The target is a DUF4440 domain-containing protein from an unclassified Gordonia.

Target sequence: MLTELARREPLFHQPLTRADFLRQTADDFSETGASGQVYDREFVWSVLAERFASGEPDETGPATDLQVRELAVDTYLVTYALTQGVRRTRRATVWQRRGADWVALYHQGTVVA

Starting nanobody (VHH), numbered sequentially along the chain: QVQLQESGGGLVQPGGSLRLSCAASGFTLSTYVMGWFRQAPGKEREFVAASFRLGGRTNYADSVKGRFTISTDNAKNTVYLQMNSLNSGDTAVYYCAADRDYTIPWNEARGFAYWGQGTQVTVSS

A model of the two together, with the target as the first chain:
Amino acid sequence: MLTELARREPLFHQPLTRADFLRQTADDFSETGASGQVYDREFVWSVLAERFASGEPDETGPATDLQVRELAVDTYLVTYALTQGVRRTRRATVWQRRGADWVALYHQGTVVA
Amino acid sequence: QVQLQESGGGLVQPGGSLRLSCAASGFTLSTYVMGWFRQAPGKEREFVAASFRLGGRTNYADSVKGRFTISTDNAKNTVYLQMNSLNSGDTAVYYCAADRDYTIPWNEARGFAYWGQGTQVTVSS
Repeated sequence: MLTELARREPLFHQPLTRADFLRQTADDFSETGASGQVYDREFVWSVLAERFASGEPDETGPATDLQVRELAVDTYLVTYALTQGVRRTRRATVWQRRGADWVALYHQGTVVA
Repeated sequence: QVQLQESGGGLVQPGGSLRLSCAASGFTLSTYVMGWFRQAPGKEREFVAASFRLGGRTNYADSVKGRFTISTDNAKNTVYLQMNSLNSGDTAVYYCAADRDYTIPWNEARGFAYWGQGTQVTVSS
């Protein structure tokens, strides 16, 4: 299955440049947090840039129970479970293939009770 | 490795004040959501306060709003909880919590990945 999409999850846990971030996200990319708050592309980048500049290792574990479903031509839904410390979440990312690139359209996380 | 160590708890009379400290190591405060929770005997751990971006965004439980203030000292990598006008309902073990994911619900303990060991606050006459 789409091994390239599996390598991109968990979303943005590995450092990347602003140029790479812009290539991997749609102009209107957004994410909805487990809190219900919506974060736009520029807010997401501002947090990522600070995190990457800190140089701190990300202790996020691997994505598990990863599934990919084709929604339309070149458009895919990726879902998986993620554990960070004692907290578990379920994640969804919508990806679109654009030529040689993969572009994230949307991400959402939900805390598992 | 993320580590959190609370200090500053103790015995105080009603109406008094205390300042709790949470020394953090293994991460930079500015990139984490930092929170304070408390647990009274026989009760669930409850939300007190949270801060992101060194206090640029804050949230407080209704029961402490106006009395407690969360703050940070980035140079010392430390988060504080200033507690004023204490009453017996504030007696609890206070826990510092941290999470890298700003998108979690800051007012729910289950949203936080990392926890300190707790410090006891006792308000009694």

Each effect reported here rests on a model's assessment of a predicted interface, so structures and outcomes alike are computed, not measured.

## Mutant T103→F/F112→T

In the binder's CDR3, T103 lies against the target's G33 and Y39 and makes backbone hydrogen bonds with A34 and S35, while F112 only grazes target V86 and R87. Predicted affinity decreases, and the starting design remains the parent sequence. The model cannot place the mutant reliably. A phenyl ring may be too bulky where the two backbones meet, although the mutation at 112 could also contribute.

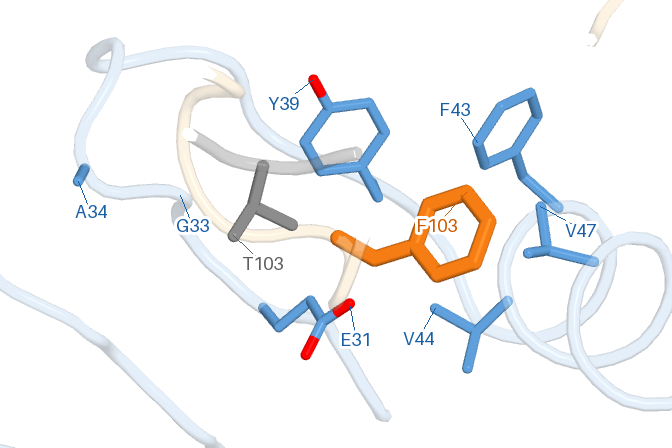
T103→F overlaid on the parent's pose near target G33, A34 and Y39, with the old side chain gray, the new one orange and target residues blue. In every panel, a dashed line is a polar contact in that particular model; a bond that most other predictions lack is treated as absent in the text.

## Mutant R57→Y/Y102→H/G111→D

Binder R57, in CDR2, contacts target F43. In CDR3, Y102 hydrogen-bonds to target E31 and sits against Y39, F43 and V47, and the G111 backbone bonds to target R87. By the model, this mutant is less likely to bind, and its pose is uncertain. Histidine plausibly covers the hydrophobic patch less well than tyrosine, but the three effects cannot be separated.

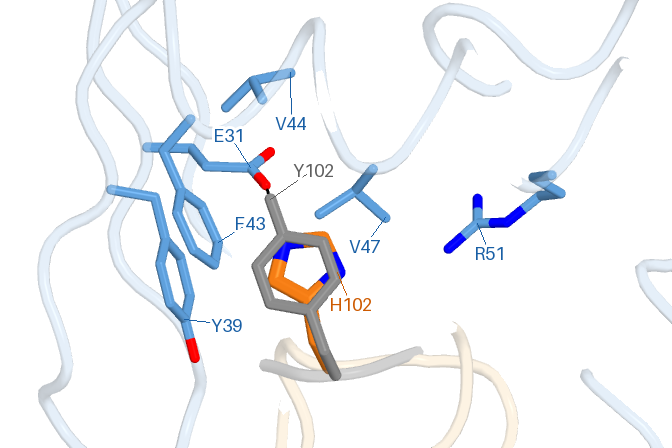
Y102→H with target E31, Y39, F43 and V47.

## Mutant S30→R/G111→S

Binder S30, in CDR1, hydrogen-bonds to target E50, and G111 meets target R87 through its backbone. Predicted affinity is essentially unchanged, so the parent sequence stays. S111 preserves the backbone bond. R30 forms a salt bridge with target E50 as binder R53 loses its own, suggesting that one charge pair simply replaces another.

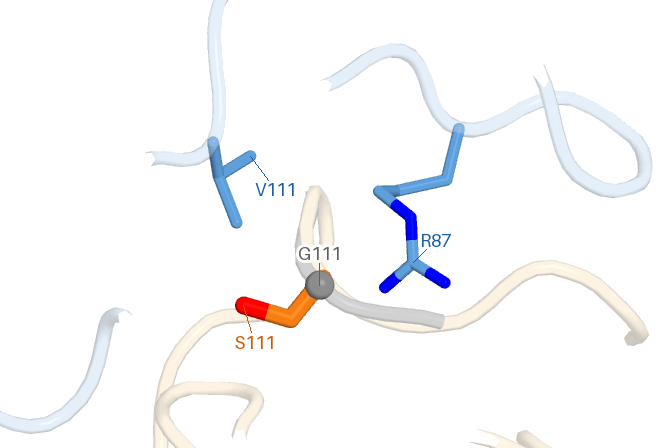
G111→S beside target R87 and V111.

## Mutant F52→L/R53→Q

Both CDR2 residues contact V47 on a target helix, and R53 also hydrogen-bonds to target S46 and pairs with E50. Predicted affinity increases, and both mutations enter the parent sequence. L52 rests on target F43, whereas Q53 has no stable partner. Binder T31 gains contact with target V47, and binder R57 with target V38 and Y39. The benefit may come from this resettling of the loops, since the lost polar bonds hardly explain it.

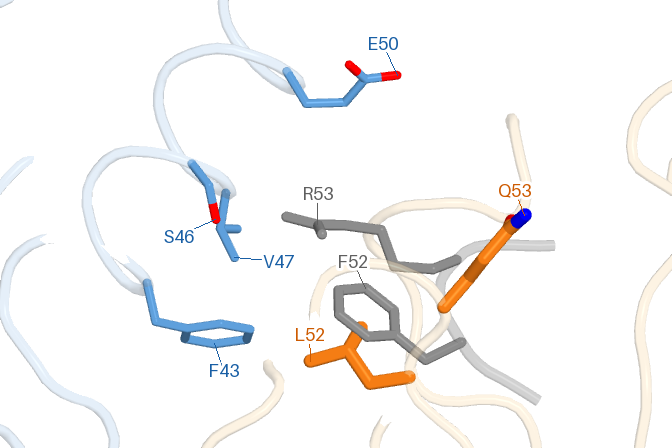
F52→L/R53→Q with target F43, S46, V47 and E50.

## Mutant R100→P/Y114→W

In CDR3, R100 forms a salt bridge with target D58 and a backbone hydrogen bond with target R51, which puts two positive side chains close together. Binder Y114 only brushes target E59. The model rates this mutant more likely to bind, and it becomes the parent sequence. P100 keeps the backbone bond without the like charge, and W114 spreads over target E59, Q84 and G85. Relief of repulsion, a stiffer loop and a broader aromatic surface could each contribute.

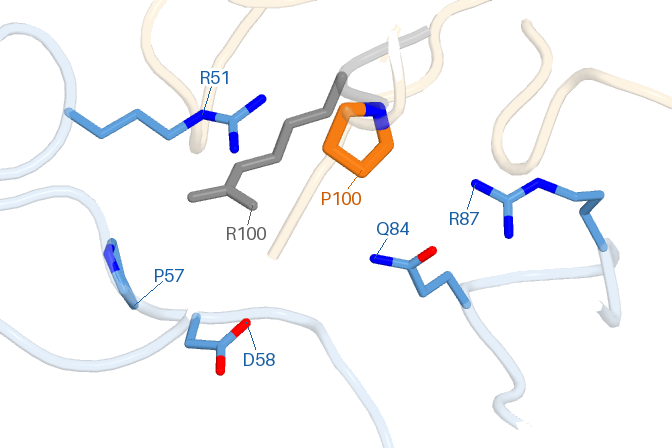
R100→P near target R51 and D58.

## Mutant L52→F/G111→S/F112→Y

Binder L52 touches target F43, the G111 backbone bonds to target R87, and F112 lies just within reach of target V86 and R87. Predicted affinity increases, and all three mutations are carried forward, restoring the original F52. That residue still meets target F43, while S111 and Y112 make only glancing contacts and the bond to R87 is lost. The contacts do not explain the gain.

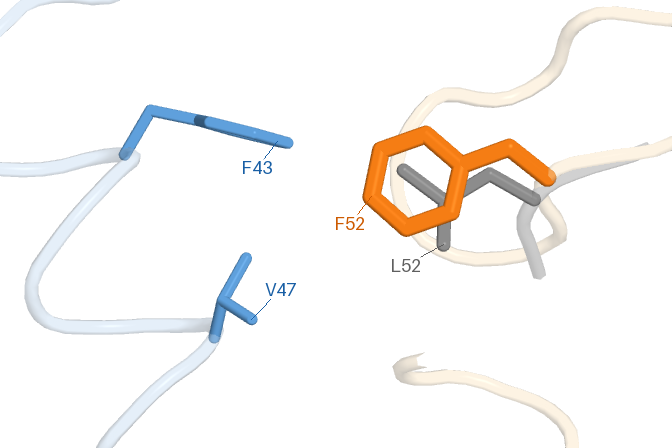
L52→F beside target F43 and V47.

## Mutant T28→R/S111→E

In CDR1, T28 hydrogen-bonds to target S54 and E56, while binder S111 skims target R87 and V111. Predicted affinity decreases sharply, and no dependable pose emerges. Each new charge has an opposite charge nearby on the target, so the difficulty may lie in fitting long side chains where short ones sit in the parent sequence.

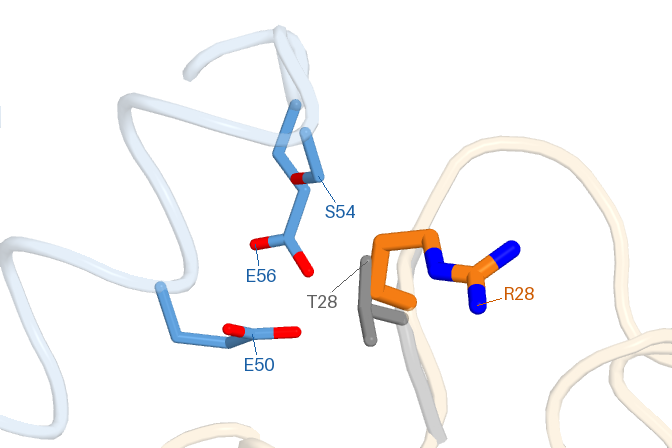
T28→R with target E50, S54 and E56.

## Mutant S30→R/P100→L/W114→Y

Binder S30 now lightly touches target E50, P100 bonds through its backbone to target R51, and W114 covers target E59, Q84 and G85. The mutant is much less likely to bind, by the model. R30 pairs with E50 and L100 keeps the backbone bond, but Y114 reaches only E59. Because S30→R appears earlier in a neutral mutant, the loss of proline's rigidity, tryptophan's surface or both is the likelier cause.

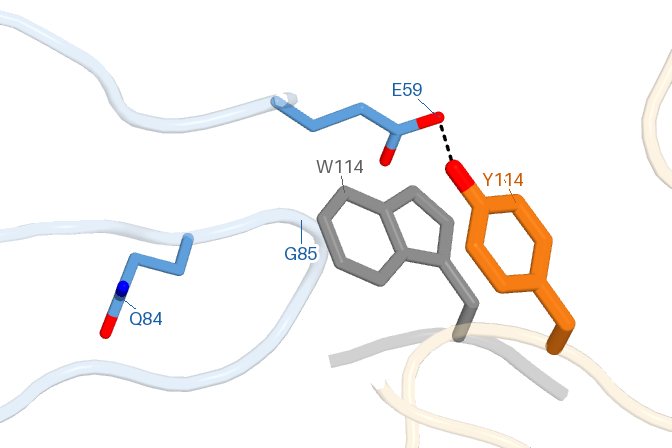
W114→Y with target E59, Q84 and G85.

## Mutant F52→D/Y102→E

Both binder rings lean on target F43, and Y102 also contacts target Y39 and V47 and hydrogen-bonds to E31. A large decrease in predicted affinity follows, with no reliable placement of the nanobody. Carboxylates are costly to bury against hydrophobic residues, and E102 would probably also be repelled by target E31.

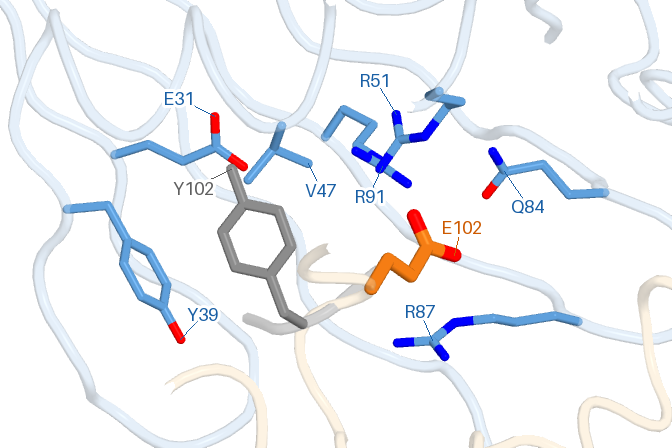
Y102→E among target E31, Y39, V47 and R51.

## Mutant D99→A/Y112→H

In CDR3, D99 forms a salt bridge with target R87, while Y112 has marginal contact with target V86 and R87. The model finds binding far less likely and settles on no clear pose. Alanine cannot pair with arginine, which makes the salt bridge a plausible explanation, though H112 may also disturb the loop.

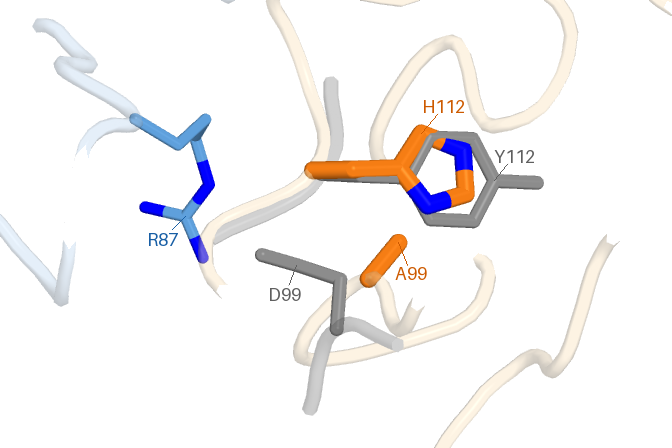
D99→A/Y112→H overlaid on the parent's pose beside target R87.

## Mutant S30→N/D99→Y/R110→D

Binder S30 grazes target E50, D99 pairs with target R87, and R110, also in CDR3, rests against target V111. Predicted affinity decreases steeply, and the complex cannot be modelled with confidence. This second removal of the acid at 99 is consistent with a need for the salt bridge, although the other mutations may add to the loss.

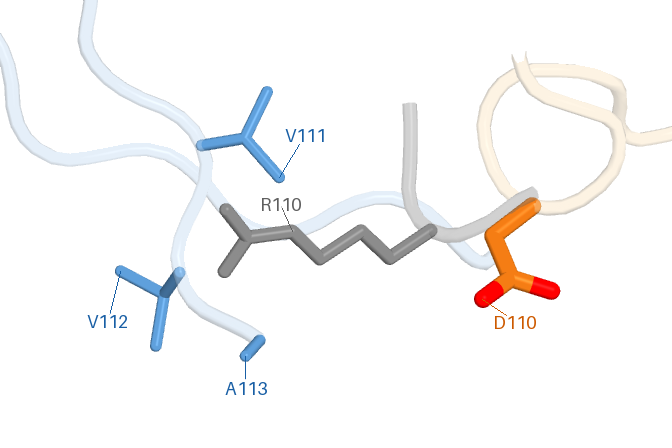
R110→D near target V111, V112 and A113.

## Mutant T28→H/D99→E

Binder T28 supplies hydrogen bonds to target S54 and E56, and D99 supplies the charge opposite target R87. Predicted affinity holds about level, and the parent sequence is retained. H28 touches S54 and keeps the backbone bond to E56, while E99 maintains the salt bridge. Charge therefore seems to matter more than side-chain length at 99.

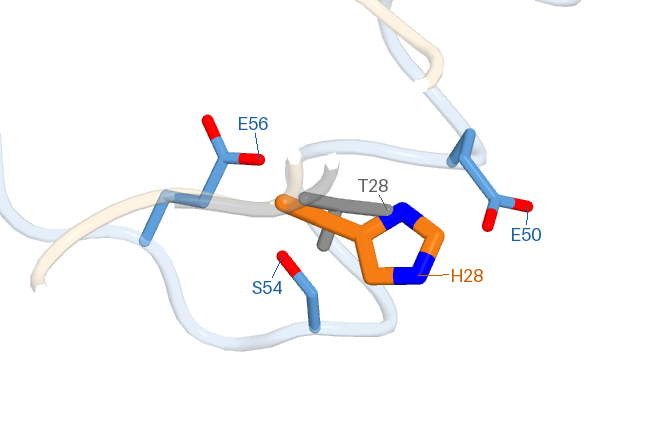
T28→H with target E50, S54 and E56.

## Mutant D101→T/I104→G

In CDR3, D101 forms a salt bridge with target R91, and I104 lies against target R87 and V111. By the model, the mutant is far less likely to bind. T101 hydrogen-bonds to both arginines but carries no charge, and G104 scarcely reaches target A34 and V111. The loss probably reflects weaker charge pairing, reduced nonpolar contact or the added flexibility of glycine.

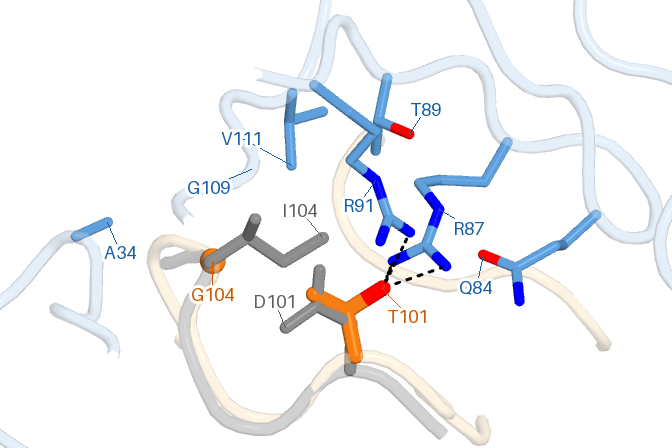
D101→T/I104→G with target A34, R87, R91 and V111.

## Mutant I104→V/R110→E/A113→S

Binder I104 and R110 both contact target V111, with I104 also meeting R87. Binder A113 touches target Q84 and shares a backbone hydrogen bond with V86. Predicted affinity decreases greatly. V104 retains only R87, E110 finds no lasting partner, and S113 loses the backbone bond. Several small losses may accumulate here, and an acid at 110 may be unfavorable in itself.

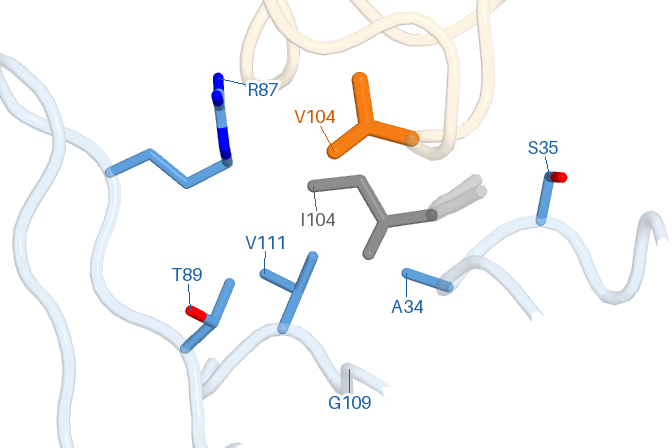
I104→V near target A34, R87 and V111.

## Mutant R57→K/R110→A

In the parent sequence, R57 makes only faint contact with target S35 and Q37, and R110 lies on target V111. Predicted affinity increases, and both mutations are kept. K57 hydrogen-bonds to Q37, while A110 hardly engages the target. CDR1 contacts also change: Y32 gains target R51 and D58, S30 bonds to target E50, and T28 gives up its bonds to target S54 and E56. Either the lysine's bond or a reseating allowed by the smaller alanine could account for the gain.

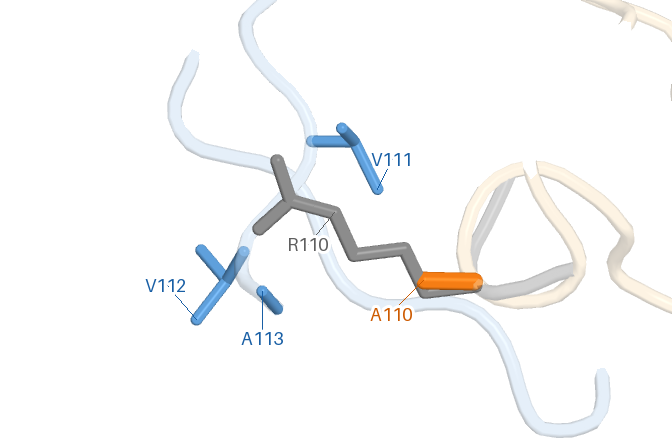
R110→A beside target V111, V112 and A113.

## Mutant T103→S/A109→P

Binder T103 fits against target E31, G33 and Y39 and bonds to the A34 backbone, whereas A109, further along CDR3, has no persistent target contact. Binding becomes much less likely, by the model. S103 keeps the backbone bond but loses the packing, and P109 gains no partner. Threonine's methyl group may be needed for a close fit, although proline could instead distort the loop.

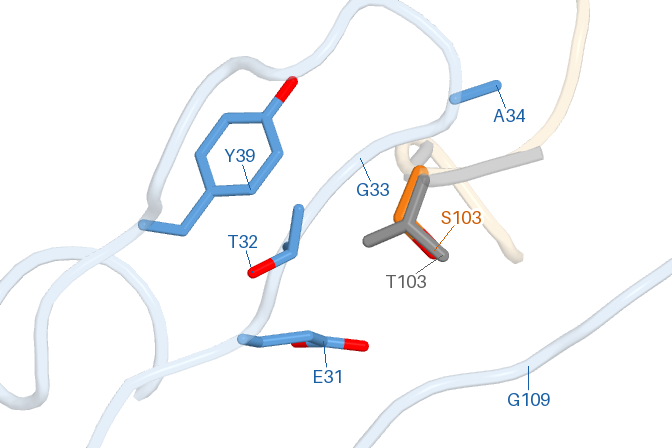
T103→S with target E31, G33, A34 and Y39.

## Mutant S30→A/T31→E/I104→E

In CDR1, S30 hydrogen-bonds to target E50, and T31 lies against target E50 and R51, hydrogen-bonding to the latter. Binder I104 contacts target R87. Predicted affinity decreases markedly, leaving no trustworthy pose. E31 on the binder may be repelled by target E50, and the glutamate at 104 may be a poor substitute for nonpolar packing, even beside an arginine.

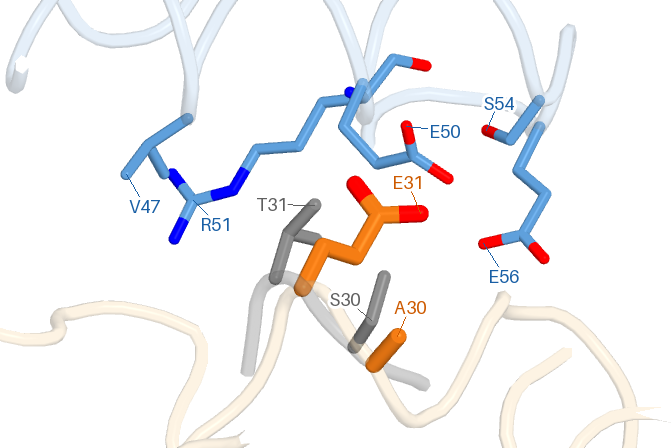
S30→A/T31→E near target V47, E50 and R51.

## The final design and the target's preferences

The best design carries R53→Q/R57→K/R100→P/R110→A/G111→S/F112→Y/Y114→W. Its interface is modelled with confidence, and its predicted affinity is far above that of the starting nanobody.

Final sequence: QVQLQESGGGLVQPGGSLRLSCAASGFTLSTYVMGWFRQAPGKEREFVAASFQLGGKTNYADSVKGRFTISTDNAKNTVYLQMNSLNSGDTAVYYCAADPDYTIPWNEAASYAWWGQGTQVTVSS

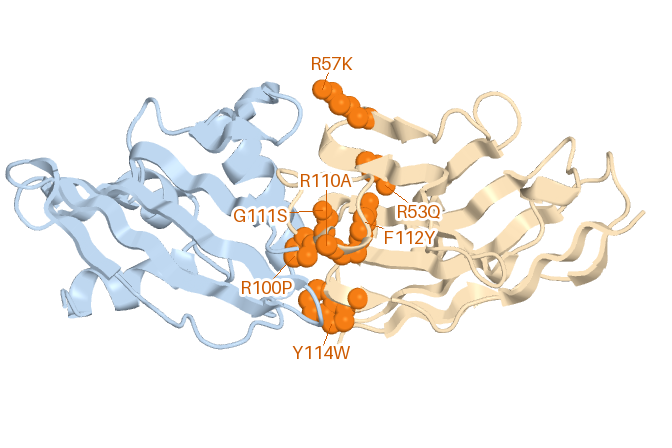
The final complex, with the target pale blue, the binder pale orange and side chains that differ from the start as orange spheres.

The predictions favor an interface carried mainly by CDR3, although every mutant combines mutations, so single-position preferences remain inferences. Acids at binder positions 99 and 101 face target R87 and R91, with either aspartate or glutamate tolerated at 99. Tyrosine at 102 covers target Y39, F43 and V47 while bonding to E31, threonine at 103 fits beside target G33 and A34, and isoleucine at 104 lies along target R87. Proline at 100, next to target R51, is favored together with tryptophan at 114, over target E59, Q84 and G85.

Around this core, the model favors small hydroxyl-bearing residues at binder positions 30 and 31 for target E50 and R51, and a hydrophobic residue at 52 for target F43. Lysine at 57, reaching target Q37, is favored in combination with alanine at 110. The predictions argue against removing the acids at 99 and 101, resizing 103 or shrinking 104. Every mutant that introduces an acid at 31, 52, 102, 104, 110 or 111 also loses predicted affinity, so the target's arginines are not sufficient reason to add negative charge.